Designing a minibinder against the exodeoxyribonuclease 7 small subunit

The surface this binder covers is a long, mostly hydrophobic strip formed by two helices and their connecting loop, with glutamates along its edges. It belongs to the small subunit of bacterial exodeoxyribonuclease 7. The 76-residue binder lays its first helix along the strip, supported by two strands and a loop.

Target sequence: MAGTSAAGSRVRFEDALRDLEETVQRLESGELSLEDALAAFERGVGLVRVLNEKLAEVEQRVEVLMRDSQGRLRTRPLDAESE

Starting binder: PSMRERIMRLLLRLTRFFAPNFLQHFAEHRIDASADVEASPDEIVATFIVREGGQVTTIVIRFDEFGRPRVRVRIQ

All structures and binding outcomes here come from computation, and none from experiment. Each round makes substitutions in the working design, the best binder so far.

Q: Round 1 tries M3Y/L14I in the binder's first helix. M3 touches target F13 and L55, while L14 sits among target T23, V24, L27, F41, G44 and V45. What happens?

A: Predicted affinity decreases sharply, and the starting design stays. The variant has no reliable modelled placement. Isoleucine branches close to the backbone and may fit leucine's pocket poorly, but either substitution could be responsible.

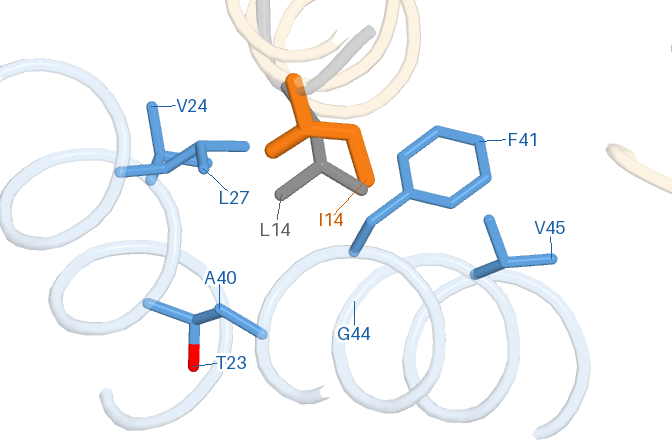
L14I, with the old side chain in gray, the new one in orange and target residues, including V24, L27 and F41, in blue. Throughout, dashed lines are the polar contacts of just the one model drawn; only those that persist from model to model count as bonds in the text.

Q: Binder F63, on the third strand, rests against target F41 and V45. How does F63R fare in round 2?

A: It is predicted to be strongly deleterious and is dropped. No dependable binding arrangement emerges, probably because a charged side chain is costly to bury against this nonpolar patch.

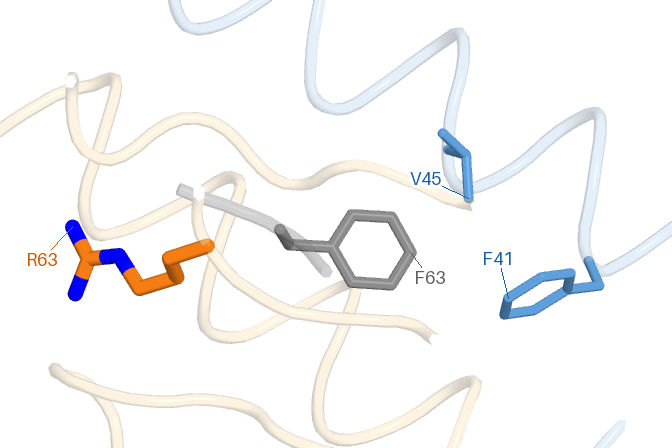
F63R laid onto the earlier design's pose, beside target F41 and V45.

Q: Round 3 tests H25Y/F66M. On the binder's helix, H25 touches target L34; in its loop, F66 makes a backbone hydrogen bond to target N52. What follows?

A: Predicted affinity increases, and both substitutions enter the working design. Y25 still meets L34, while M66 keeps the hydrogen bond and also settles against N52. Flexible methionine may fit there more closely, though its contribution cannot be separated from the tyrosine's.

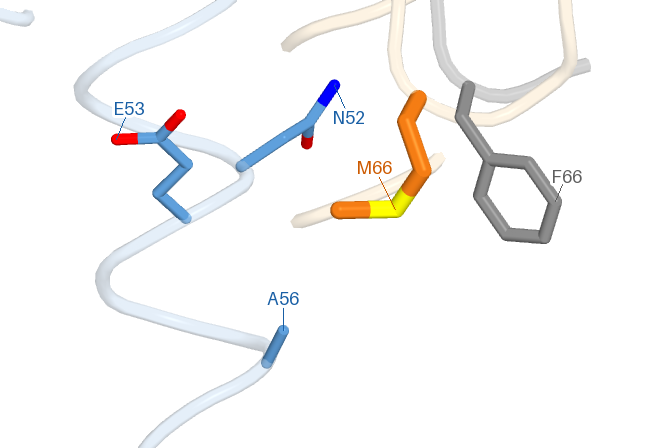
F66M near target N52, E53 and A56.

Q: Binder L14 lies between the target's helices, and binder N21 touches target A37. What does L14I/N21L do in round 4?

A: The variant is expected to be a much weaker binder and is set aside. Its position on the target is uncertain. Another large loss involving L14I suggests that shape matters at this site, but N21L may also contribute.

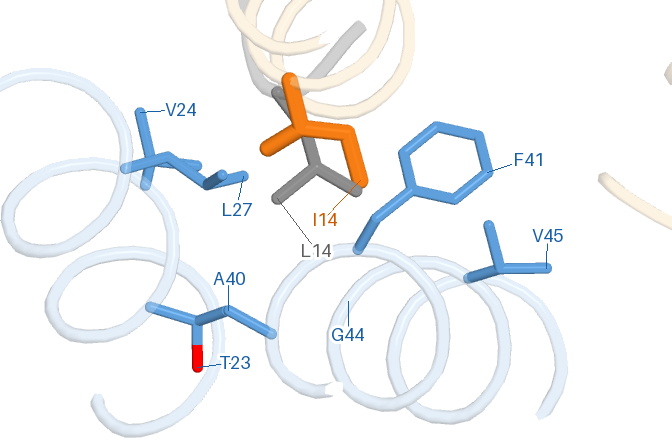
L14I among target V24, L27, F41, G44 and V45.

Q: Round 5 makes M66D. Binder M66 lies against target N52 and hydrogen-bonds to it through the backbone. What is the effect?

A: Predicted affinity decreases, so methionine stays. Aspartate preserves the hydrogen bond but loses the packing, and binder R68 now sits near the similarly charged target R49. Both changes plausibly count against it.

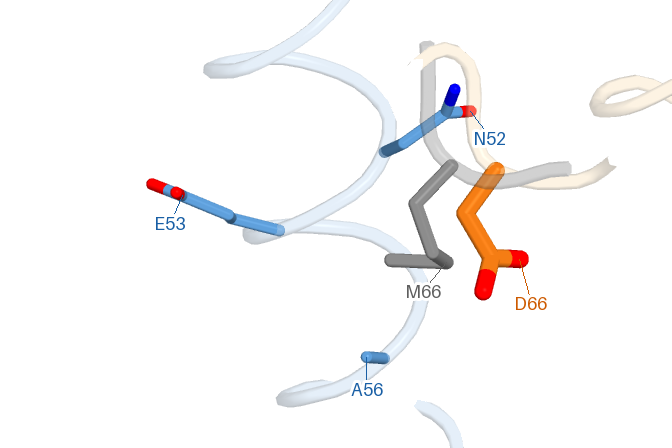
M66D beside target N52, E53 and A56.

Q: Binder L10, on the helix, contacts target L20 and E21, while binder E65, in the loop, only grazes target N52. How does L10M/E65L perform in round 6?

A: The pair is predicted to be highly deleterious and is discarded. With no trustworthy model of the complex, the contacts cannot show why, or which substitution matters more.

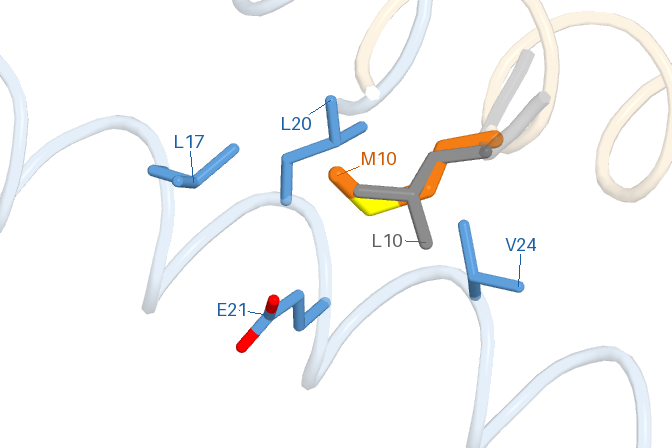
L10M near target L17, L20, E21 and V24.

Q: Round 7 introduces L11N/F18D into the binder's helix. L11 touches target V48, and F18 nestles among target L27, A37, L38 and F41. What results?

A: Predicted affinity decreases greatly, and neither change is kept. The binder cannot be placed with confidence. Both substitutions point polar groups at a greasy surface, where they would probably shed water without finding new partners.

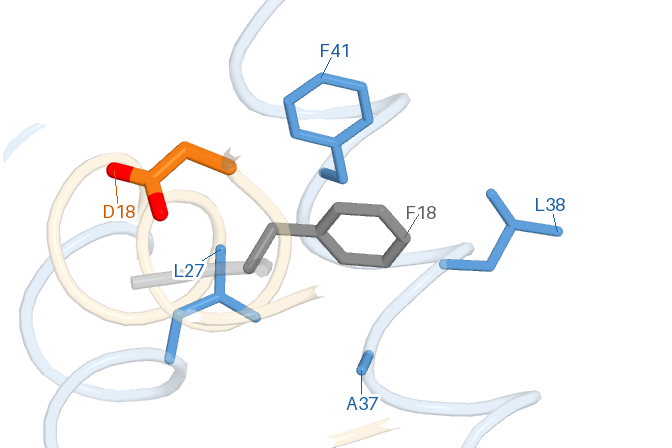
F18D superimposed on the earlier design's pose, with target L27, A37, L38 and F41.

Q: Binder F17 covers target V24, L27 and E28, and binder M66 meets target N52. What comes of F17L/M66D in round 8?

A: This is expected to be a weaker binder and is not adopted. The new leucine misses V24, D66 retains only its backbone hydrogen bond, and binder L14 loses target V45. Since M66D alone is already unfavorable, the role of F17L is unclear.

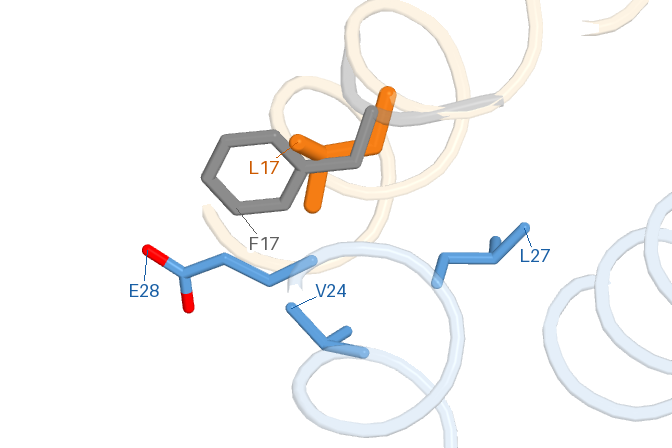
F17L facing target V24, L27 and E28.

Q: Round 9 tries F22S, at a binder helix position that just brushes target L34. How does the design respond?

A: Predicted affinity decreases steeply, and F22 is retained. No convincing bound arrangement is found. So slight a contact does not explain the loss; perhaps the ring supports the binder's own fold.

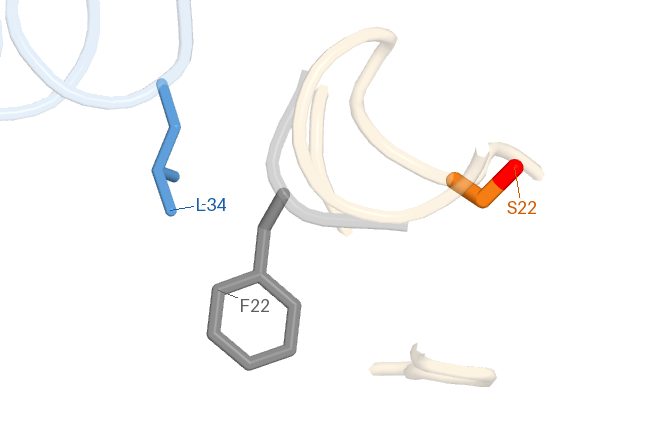
F22S laid onto the earlier design's pose, next to target L34.

Q: Binder I7 fits among target F13, V48, L51 and L55, and binder T15 touches target F41. What does round 10 yield with I7H/T15W?

A: The combination is predicted to be severely deleterious and is rejected. Its contacts cannot be modelled reliably. Histidine may be too polar for the hydrophobic cluster, tryptophan may be too large for threonine's space, or both.

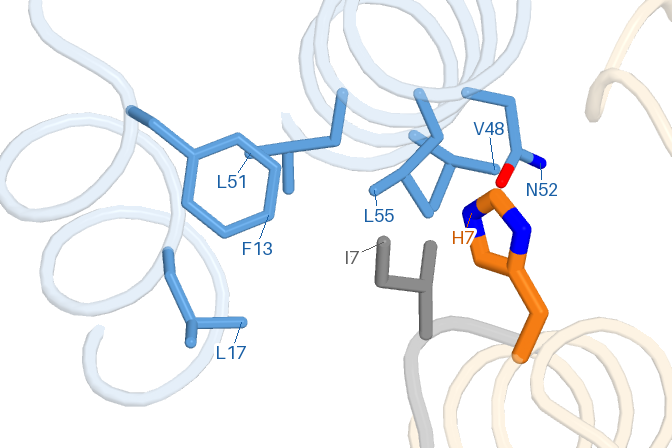
I7H overlaid on the earlier design's pose, near target F13, V48, L51 and L55.

Q: Round 11 makes R4W near the start of the binder's helix, where R4 leans on target L55 and forms a salt bridge with target E59. What happens?

A: Predicted affinity decreases, so arginine remains. Tryptophan spreads over target N52, L55, A56 and E59 and hydrogen-bonds to E59. The broader contact apparently does not repay the loss of the charge pair.

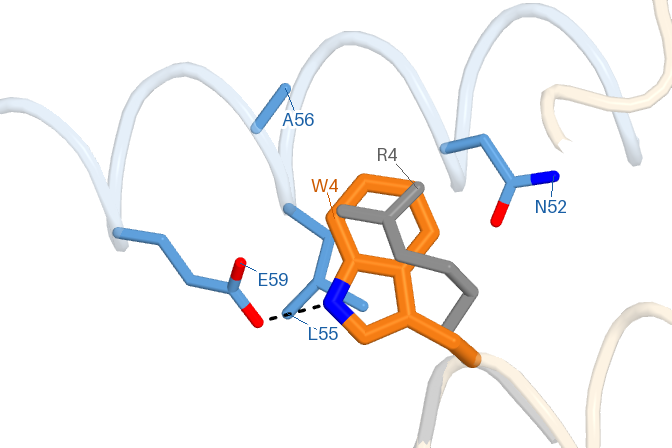
R4W with target N52, L55, A56 and E59.

Q: Binder L14 is surrounded by target V24, L27, F41, G44 and V45. How does L14E fare in round 12?

A: The result is expected to be a far weaker binder, and leucine stays. Glutamate touches F41 and G44 and hydrogen-bonds to the V45 backbone, but no longer reaches V24 or L27. Burying an acidic group in this nonpolar pocket likely costs more than that bond returns.

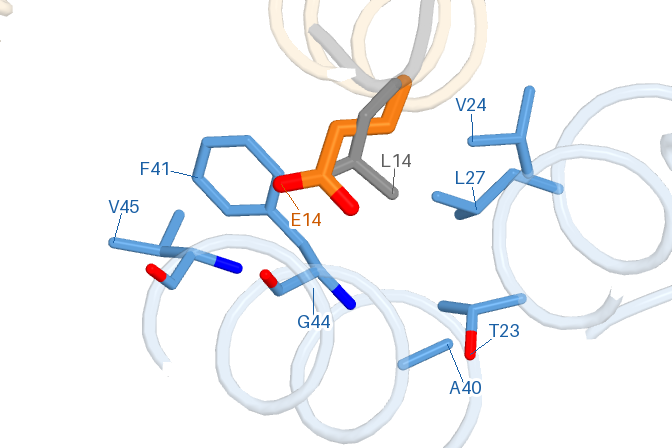
L14E among target V24, L27, F41, G44 and V45.

Q: Round 13 tests L10A/P69M. Binder L10 contacts target L20 and E21, and binder P69, on the fourth strand, contacts target V45. What is the outcome?

A: The pair is predicted to be deleterious and is left behind. A10 keeps L20 but loses E21, while M69 still touches V45. The shorter side chain may leave a gap, or removing proline may alter the strand.

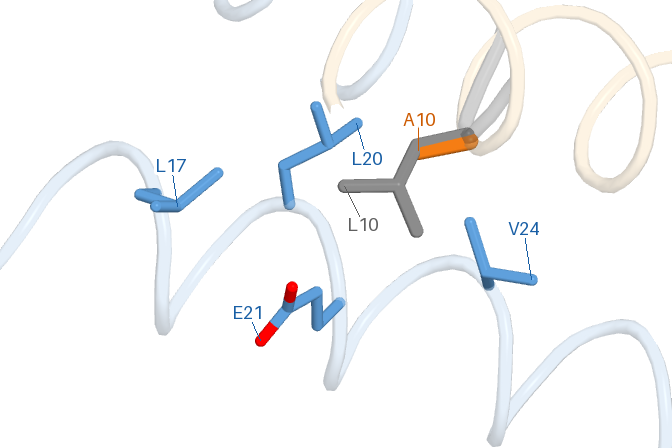
L10A beside target L17, L20, E21 and V24.

Q: Binder N21 touches target A37, close to the target's connecting loop. What does N21W do in round 14?

A: Predicted affinity decreases sharply, and the substitution is dropped. W21 reaches target G30 and L32 as well as A37. Elsewhere, binder L10 gains target V24, but binder F63 loses target F41. The bulky ring may shift the binder at the expense of its central packing.

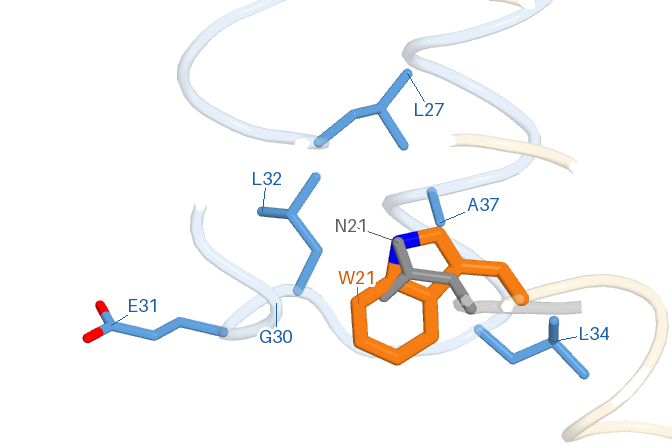
N21W near target L27, G30, L32 and A37.

Q: Round 15 tries F17Y, adding a hydroxyl to the binder ring that covers target V24, L27 and E28. What follows?

A: The change is predicted to be neutral, and the working design keeps F17. Tyrosine holds the same contacts and adds a hydrogen bond to E28, which may merely replace bonds to water.

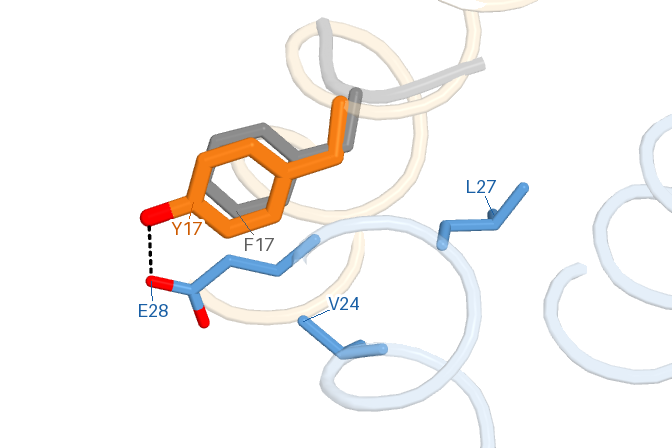
F17Y facing target V24, L27 and E28.

Q: Binder Y25 rests on target L34. How does Y25W perform in round 16?

A: It is expected to give a much weaker binder, so tyrosine stays. Tryptophan also rests on L34, leaving the loss unexplained by the contacts. Its larger ring system may be harder to accommodate.

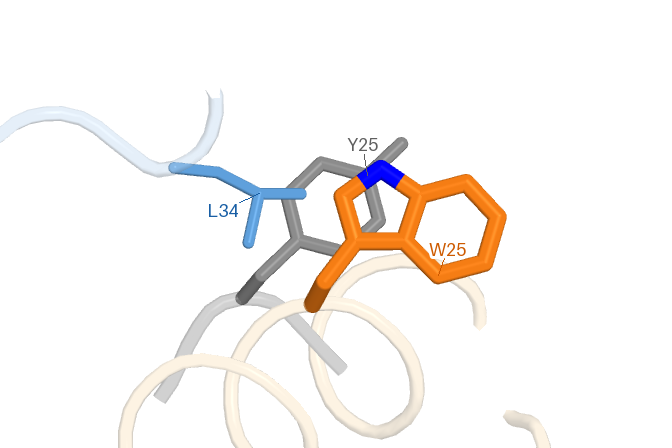
Y25W next to target L34.

Q: Round 17 makes L10A/F18W. Binder L10 meets target L20 and E21, and binder F18 meets target L27, A37, L38 and F41. What results?

A: Predicted affinity decreases greatly, and both changes are discarded. The complex has no reliable modelled structure. The loss is milder when L10A accompanies P69M, which suggests, without proving, that tryptophan overfills the space around position 18.

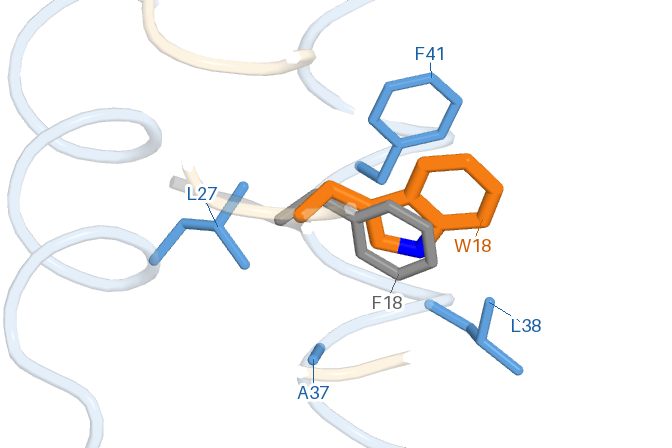
F18W among target L27, A37, L38 and F41.

Q: Binder F17 lies over target V24, L27 and E28, and binder M66 against target N52. What comes of F17L/M66E in round 18?

A: The pair is predicted to be deleterious and is not kept. The leucine misses L27, and E66 keeps only the backbone hydrogen bond. Binder L14 loses target V45, and binder R68 approaches target R49. Glutamate may share aspartate's drawbacks here, though neither substitution is tested alone.

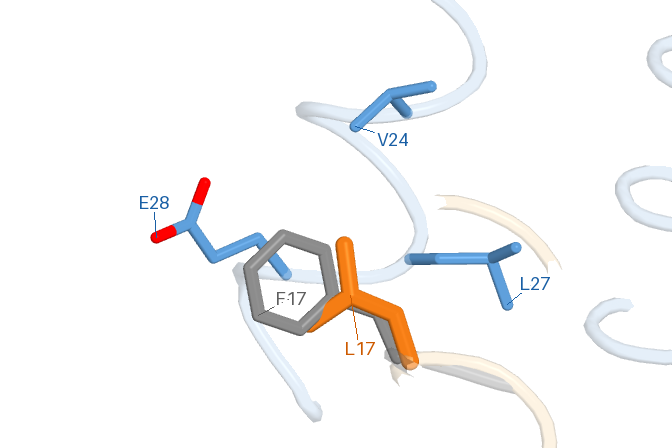
F17L beside target V24, L27 and E28.

Q: Round 19 introduces N21Y, where the binder's asparagine touches target A37. How does the design respond?

A: Predicted affinity increases, and Y21 joins the working design. It lies against target L27, G30, L32 and A37 and hydrogen-bonds to the backbones of L27 and G30. Binder M3 also gains target L17. Tyrosine seems to offer what tryptophan does not: a ring that fits beside the loop, with a hydroxyl placed to reach the backbone.

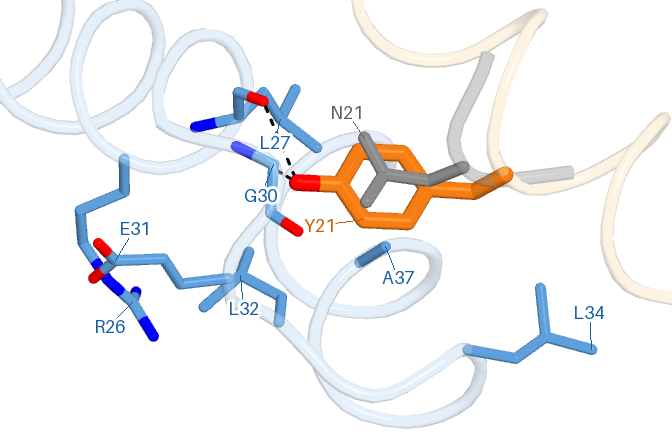
N21Y near target L27, G30, L32 and A37.

The best design overall carries N21Y/H25Y/F66M. It is expected to be a much stronger binder than the starting design, and its interface is modelled with confidence.

Final binder: PSMRERIMRLLLRLTRFFAPYFLQYFAEHRIDASADVEASPDEIVATFIVREGGQVTTIVIRFDEMGRPRVRVRIQ

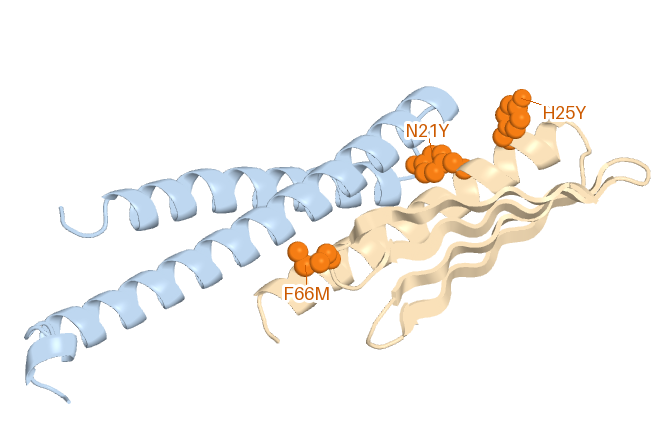
The final complex, with the target in pale blue, the binder in pale orange and side chains that differ from the start as orange spheres.

Against this target, the predictions favor a helix with a continuous hydrophobic face. Binder M3, I7, L10, L11 and L14 supply nonpolar side chains, T15 a small one, and F17 and F18 aromatic rings, with tyrosine tolerated at 17. From the strands, binder F63 and P69 cover target V45. Along the edges, binder R4, R6 and R13 pair with target E59, E21 and E28 respectively, though only R4 is tested.

Near the target's loop, the predictions favor tyrosine at binder position 21, combining packing with hydrogen bonds to the target backbone. Tyrosine at 25 and methionine at 66 are favored as a pair, and F22 is worth keeping despite its slight contact. The predictions argue against charge at binder positions 14 and 63, an acid at 66 and tryptophan at 4, 21 or 25. Less certainly, they also disfavor isoleucine at 14 and polar replacements at 7, 11 and 18.